User: An arginine on a strand, close in sequence to a tryptophan and several valines, marks this site on a bacterial UBP-type domain-containing protein. The binder is an antibody Fv, numbered sequentially along each chain.

Target: MAQECAHLDQIRITDTDKHVCEDCVKTGSSWVHLRLCLSCGHVGCCDSSPNRHASKHFITSGHPLVRSIEAGESWVWCYVDRVVAGELAE

Starting design: VH: QVQLVQSGGGVVQPRRSLRLSCAASGFTSTFYYDHWVRQAPGKGLEWVAVILYDGSVKYYADSVKGRFTVSRDNSKNTLYLQMNSLRAEDTSVYYCARESLSIDPETDDLEIEITWGQGTLVTVSS VL: QPVLTQPPSASGSPGQRVTISCSGSSSKSFDLAVNWYQQLPGTAPKLLIYSNNQRASGVPDRFSGSKSGTSASLAISGLQSEDEAVYYCAALPFRRPQGDVFGGGTKLTVL

In silico complex, binder last:
């Protein structure tokens, strides 16, 4: 992991039991893939989704890091640095 | 009404330095990235550097890393590119661009706006 | 470093529909947002499409973008002579810090 990201100290939450986009379910919308905010635990939909709730959450909250919660994926994305900032087990 | 106005280009010998300026006006956005993008004569676009609005994030293309420095002076609303150790392959039109990100309060959509400067030619020639 | 491949040229007649492709390297679970830019002769580039399929402000409905896997497309319907330009796709590189990687550009000729 030779990624340069200055925001890793903002990780507070690394897992979730949620399997839905929290904002999409409020409106009956669909998503493609899910992202977990590593600062507050928000679960939002990816940028390939119609609503892009994970990116909207970054803009409104300032929380820089998400992880994929899709099966077989472990990467962490930093919205501020625009890089894969690392990987988280499990 | 938003505008990026560039200056500082010209003809320069190899291994010399040049500083490009990009003055911003009319912007109301509060979260944005400023970019430098260049285009060699007859070639495509090449990203050069990026700086976050508050200066806390700076990244460079491998082709310029260690030679070019991006910076900003927020009191003058101006973006800079310091180009040191210039090479013939740095000859290009250099564009600055501002990438602004926001949420539209009426539609709740994520919006991206990109404004480009007019471009300035840098020619590195003996 | 990922490479975005575009055909070097495309053509169409006024009123027709043209598609310009942009192919990336291997697909990842990580979402790469694709932008499209138009560069008219002698001018700076202009954003047409961001986030795969979102039209930038002031861009007509006849421009549209789509993405499936590692492939993206720009479609221009109702082709007009002023659409003659070079079109670039761009995306953030996976696993590398920094800004966009541009495709090589597609020169569109309107005949």

Reply: Every structure and binding effect here is computed, not measured. Binder residues are labelled heavy or light; the rest are the target's.

User: The first mutant changes light alanine 33 to asparagine and light phenylalanine 94 to proline. The alanine has no steady contact, and the phenylalanine grazes Val84. What happens?

Reply: Predicted binding is stronger, so this becomes the incumbent, the design to beat. Light Asn33 brushes Asp47, and light Pro94 forms a backbone-to-backbone hydrogen bond with Val84. Proline may steady the loop against that strand, though neither change is tested alone.

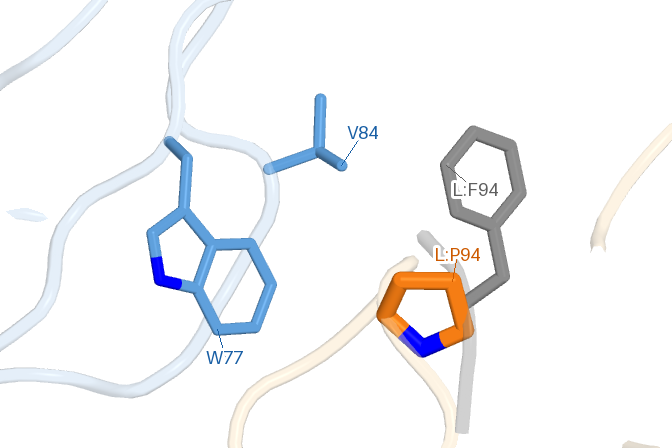
Light phenylalanine 94 to proline near Trp77 and Val84, with the old side chain gray, the new orange and the target blue. Here and below, any dashes link polar atoms that lie close in one sampled model; a bond that most other predictions lack is treated as absent in the text.

User: What about heavy tyrosine 33 to leucine with heavy valine 57 to glutamate? The tyrosine hydrogen-bonds to the backbone of Tyr79 and Val80 and rests against Arg82; the valine grazes Val80 and Asp81.

Reply: The pair is predicted to be very harmful, leaving no reliable pose. Leucine lacks the ring and hydroxyl, and glutamate might repel Asp81.

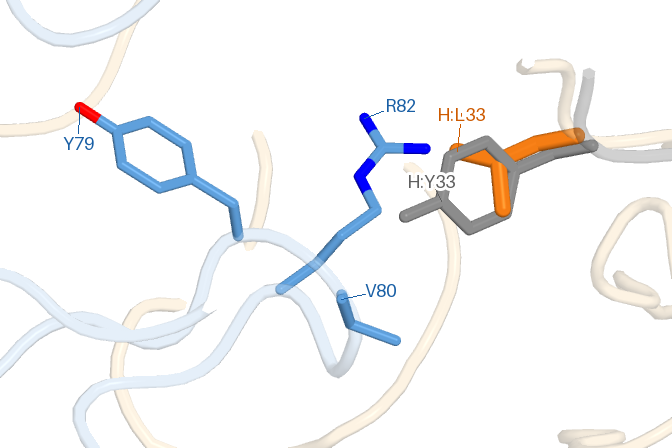
Heavy tyrosine 33 to leucine, with Tyr79, Val80 and Arg82.

User: Heavy aspartate 108 to glutamate, with light proline 94 to leucine? The aspartate holds Lys56 by a salt bridge and a backbone hydrogen bond; the proline bonds to Val84.

Reply: These are predicted to be harmless, with no gain, so the incumbent stays. The salt bridge goes, but both backbone bonds survive, suggesting they matter more than these side chains.

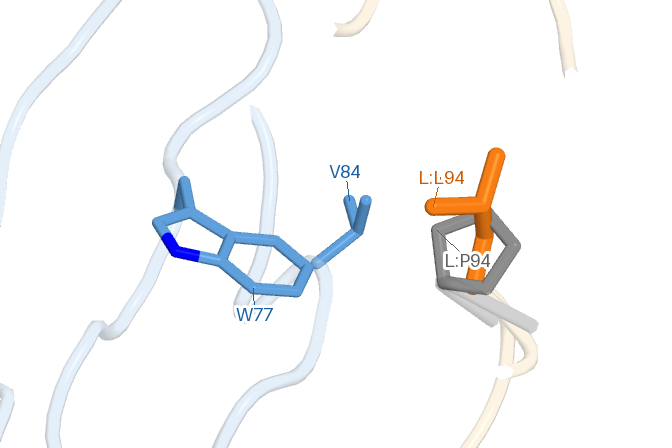
Light proline 94 to leucine, with Trp77 and Val84.

User: Heavy phenylalanine 31 to valine, with heavy aspartate 108 to glycine? The ring lies against Phe58, and the aspartate holds Lys56.

Reply: The modelled interface deteriorates. Heavy Val31 meets Phe58 and Ile59, but heavy Gly108 loses both bonds to Lys56. Glycine's flexibility may loosen the loop, though valine could share the blame.

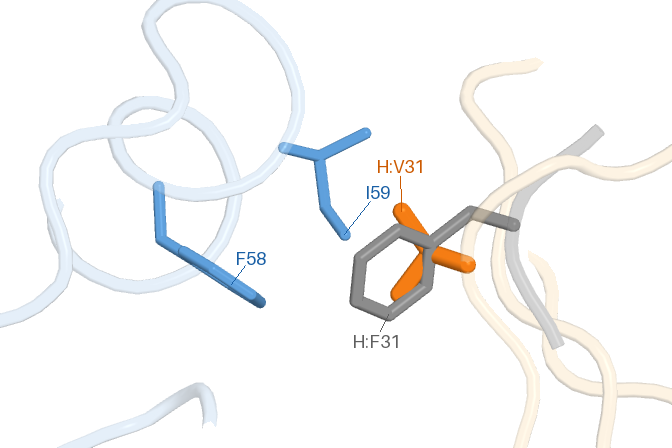
Heavy phenylalanine 31 to valine, with Phe58 and Ile59.

User: Suppose heavy tyrosine 33 to leucine, at Tyr79, Val80 and Arg82, comes with light arginine 96 to alanine, which grazes Val83?

Reply: This is predicted to destabilize the complex greatly, again with no dependable pose. The shared leucine is the likely cause.

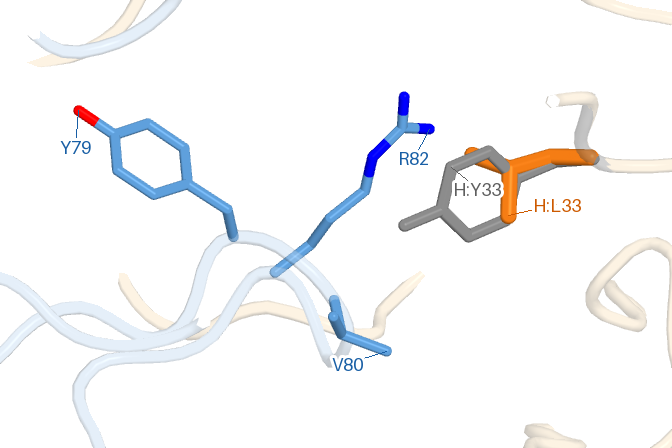
Heavy tyrosine 33 to leucine, overlaid on the earlier pose, with Tyr79, Val80 and Arg82.

User: Heavy tyrosine 59 to glutamate, with heavy leucine 110 to valine? The tyrosine touches and hydrogen-bonds to Asp81. The leucine contacts Arg52 and Lys56, its backbone bonding to Arg52.

Reply: Predicted binding is weaker. Heavy Glu59 makes no lasting contact, perhaps repelled by Asp81. Heavy Val110 leaves Arg52 for the helix at Ser55, Lys56 and Ile59, while heavy Leu101 loses Ile59.

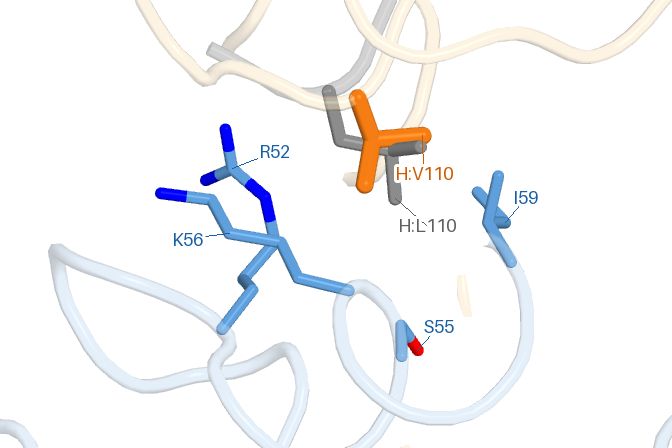
Heavy leucine 110 to valine, with Arg52, Ser55, Lys56 and Ile59.

User: And heavy tyrosine 33 to phenylalanine, with light arginine 95 to glycine? The tyrosine engages Tyr79, Val80 and Arg82; the arginine skims Met1 and Val83.

Reply: The mutant is predicted to be harmful. Heavy Phe33 still covers Arg82 but has no hydroxyl for the target backbone. Light Gly95 only brushes Val83, and light Pro94 loses its Val84 bond, so either change could contribute.

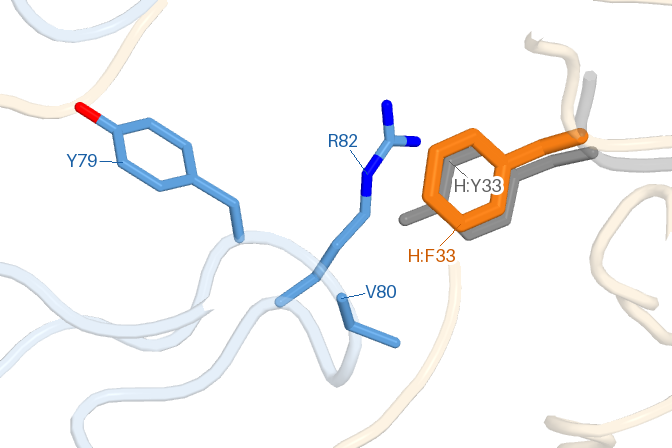
Heavy tyrosine 33 to phenylalanine, with Tyr79, Val80 and Arg82.

User: Heavy tyrosine 33 to leucine, with heavy glutamate 99 to arginine? Both touch Arg82, the glutamate through a salt bridge.

Reply: The modelled interface deteriorates severely, and no trustworthy pose emerges. Arginine facing Arg82 should repel, but every mutant with this leucine loses its pose, so the charge's own cost is unknown.

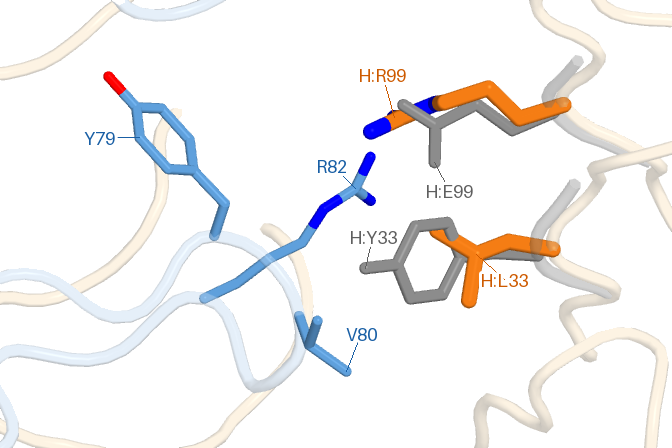
Heavy tyrosine 33 to leucine and heavy glutamate 99 to arginine, overlaid on the earlier pose, with Tyr79, Val80 and Arg82.

User: Light proline 93 to aspartate, with light arginine 95 to tyrosine? The proline skims Arg82, the arginine Met1 and Val83.

Reply: These are predicted to be helpful and join the incumbent. Light Asp93 still only skims Arg82, while light Tyr95 settles against Val84 and light Phe30 gains Trp75 and Trp77. An aromatic ring plausibly suits this nonpolar strand better than a charge.

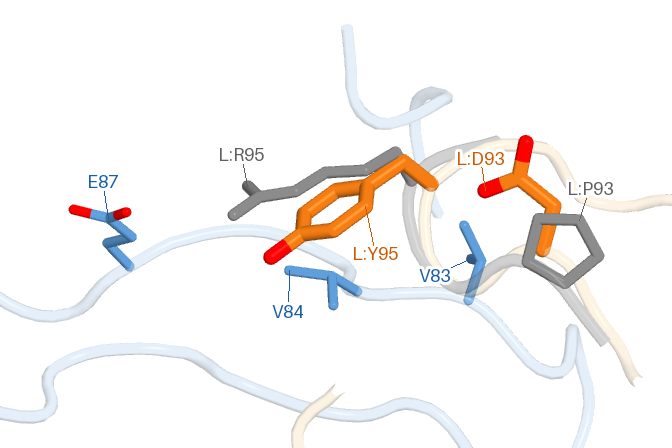
Light arginine 95 to tyrosine and light proline 93 to aspartate, with Val83, Val84 and Glu87.

User: Light aspartate 31 to proline, with light serine 51 to leucine? The aspartate salt-bridges Arg35 and touches Cys46; the serine hydrogen-bonds to Arg52.

Reply: The modelled interface improves, and both changes carry forward. Light Pro31 merely grazes Arg35 and Trp75. Light Leu51 lies against Arg52, which now hydrogen-bonds to light Asn53 and releases the backbone of heavy Leu110. Better packing around Arg52 may outweigh the lost salt bridge.

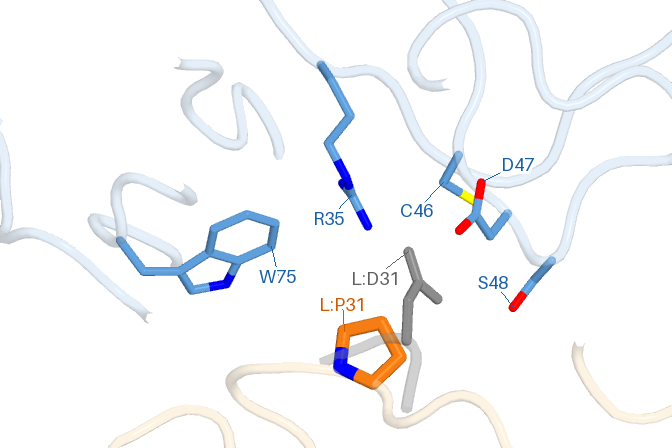
Light aspartate 31 to proline, with Arg35, Cys46, Asp47, Ser48 and Trp75.

User: Light leucine 51 to proline, with light tyrosine 95 to lysine? They rest on Arg52 and Val84, respectively.

Reply: Predicted binding is much weaker. Light Pro51 bonds to Arg52 through its backbone, and light Lys95 only brushes Val83. Light Asn33 and light Asn53 lose their bonds to Asp47 and Arg52. Lost nonpolar packing is a likely cause.

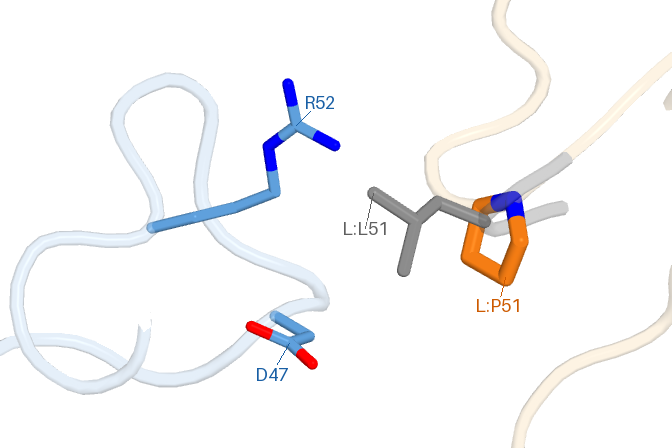
Light leucine 51 to proline, with Asp47 and Arg52.

User: Heavy leucine 110 to arginine, with light phenylalanine 30 to tyrosine? The leucine touches Lys56; the ring covers Trp75, Trp77 and Val84.

Reply: This is predicted to be very harmful. Heavy Arg110 salt-bridges Asp47, bonds to Ser55 and reaches Ile59, which heavy Leu101 loses. Light Tyr30 bonds to Trp77 but leaves Val84. The added polar bonds apparently cannot repay the disturbed packing.

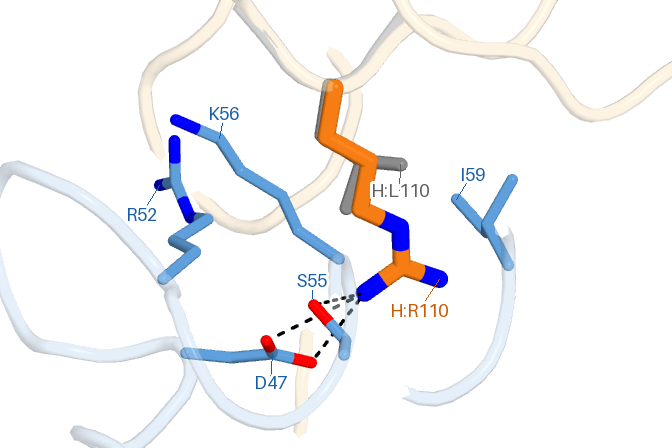
Heavy leucine 110 to arginine, with Asp47, Arg52, Ser55, Lys56 and Ile59.

User: Heavy leucine 101 to valine, with heavy aspartate 108 to asparagine? They contact Ile59 and Lys56, respectively.

Reply: Predicted binding is about the same, and the incumbent stands. Valine still reaches Ile59, and asparagine keeps the backbone bond to Lys56. Again the salt bridge looks dispensable.

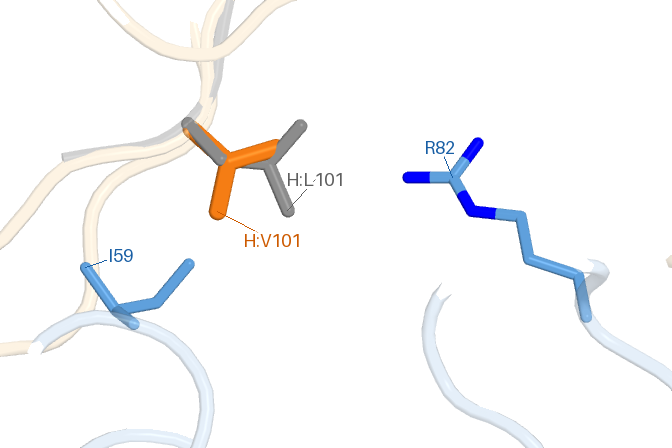
Heavy leucine 101 to valine, with Ile59 and Arg82.

User: Heavy phenylalanine 31 to leucine, with light asparagine 53 to phenylalanine? The first lies on Phe58, and the second hydrogen-bonds to Arg52.

Reply: The pair is predicted to be harmless but is not kept. Heavy Leu31 covers Phe58 and Ile59. Light Phe53 hardly meets Arg52, but light Gln54 takes up a hydrogen bond there, perhaps compensating.

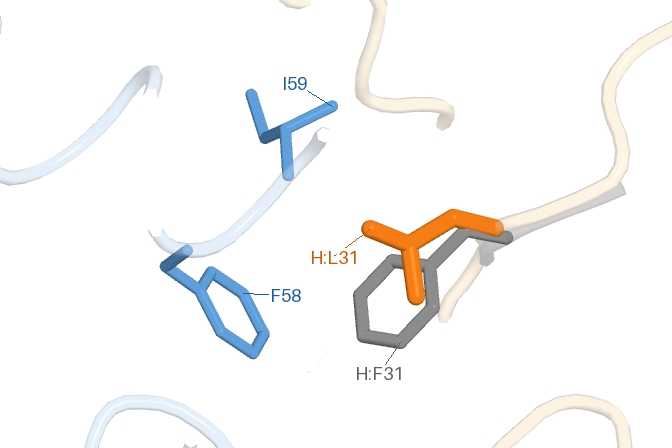
Heavy phenylalanine 31 to leucine, with Phe58 and Ile59.

User: What if heavy phenylalanine 31 to leucine, at Phe58, accompanies heavy tyrosine 33 to glutamine, at Tyr79, Val80 and Arg82?

Reply: That is predicted to destabilize the complex sharply. Heavy Leu31 packs as in the previous mutant, which points to the glutamine. It touches and hydrogen-bonds to Arg82 but misses the backbone of Tyr79 and Val80.

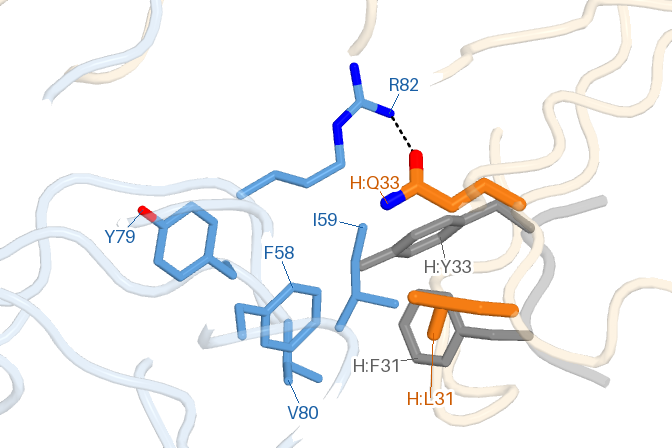
Heavy tyrosine 33 to glutamine and heavy phenylalanine 31 to leucine, with Phe58, Ile59, Tyr79, Val80 and Arg82.

User: Light glutamine 54 to tyrosine, with light tyrosine 95 to arginine? They lie against Arg52 and Val84, respectively.

Reply: The modelled interface deteriorates greatly. Light Tyr54 adds bonds to Arg52 and the Ser49 backbone, while light Asn53 loses Arg52. Light Arg95 only skims Ala2 and Val83. As with lysine, giving up the Val84 packing probably costs.

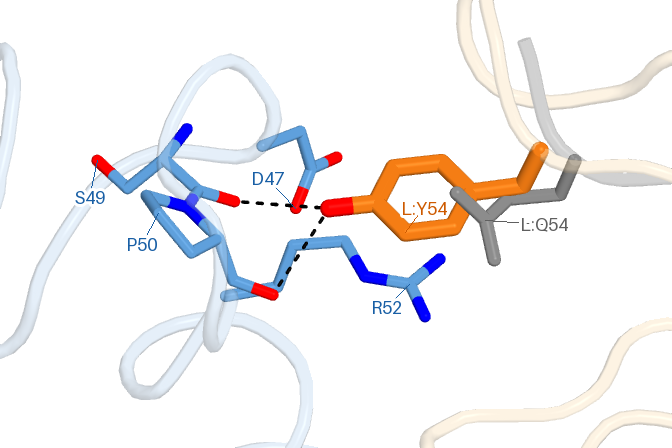
Light glutamine 54 to tyrosine, with Asp47, Ser49, Pro50 and Arg52.

User: Heavy leucine 110 to asparagine, with light proline 31 to glutamine? The leucine touches Lys56; the proline grazes Arg35 and Trp75.

Reply: Predicted binding is weaker. Light Gln31 bonds to Ser48, and heavy Asn110 bonds to Ser55 while touching Lys56 and Ile59. As with valine and arginine there, heavy Leu101 loses Ile59, suggesting that these replacements unsettle the loop's fit.

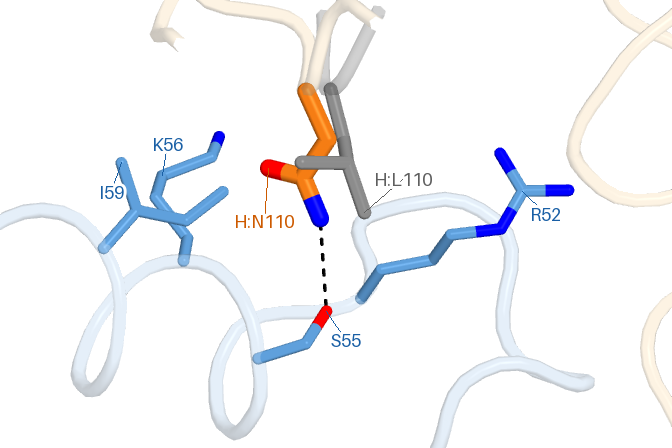
Heavy leucine 110 to asparagine, with Arg52, Ser55, Lys56 and Ile59.

User: Which design comes out best?

Reply: The incumbent with light Pro31, Asn33, Leu51, Asp93, Pro94 and Tyr95, and the original heavy chain. Its interface is confidently modelled, and predicted binding is far stronger than at the start.

Final design: VH: QVQLVQSGGGVVQPRRSLRLSCAASGFTSTFYYDHWVRQAPGKGLEWVAVILYDGSVKYYADSVKGRFTVSRDNSKNTLYLQMNSLRAEDTSVYYCARESLSIDPETDDLEIEITWGQGTLVTVSS VL: QPVLTQPPSASGSPGQRVTISCSGSSSKSFPLNVNWYQQLPGTAPKLLIYLNNQRASGVPDRFSGSKSGTSASLAISGLQSEDEAVYYCAALDPYRPQGDVFGGGTKLTVL

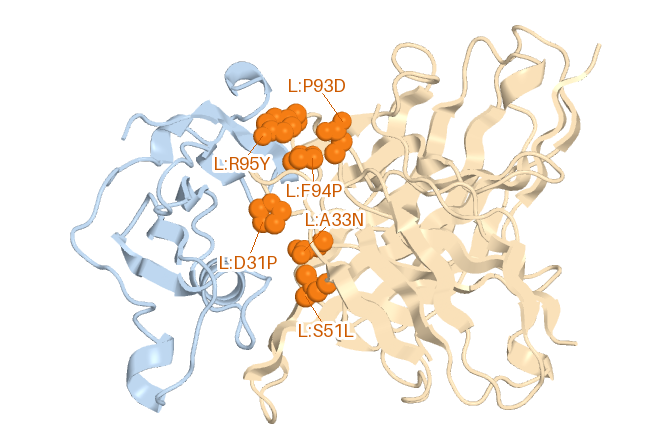
The final complex, target pale blue and binder pale orange, with changed side chains as orange spheres.

User: What does this target want from a binder?

Reply: The predictions favor heavy Tyr33 above all, with its ring on Arg82 and its hydroxyl at the Tyr79 and Val80 backbone. Heavy Glu99 pairs with Arg82, and heavy Tyr59 with Asp81. The helix suits nonpolar side chains at heavy 31, 101 and 103, leucine at heavy 110, and a backbone bond from heavy 108 to Lys56.

On the light chain, they favor Phe30 on the tryptophans, a backbone bond from position 94 and a ring at 95 for Val84, and Leu51 against Arg52 with a hydrogen-bonding neighbor.

They disfavor replacing heavy Tyr33 or heavy Leu110, putting positive charge at light 95, and trading nonpolar packing for extra polar bonds. Since the changes come in pairs, each position's share remains an inference.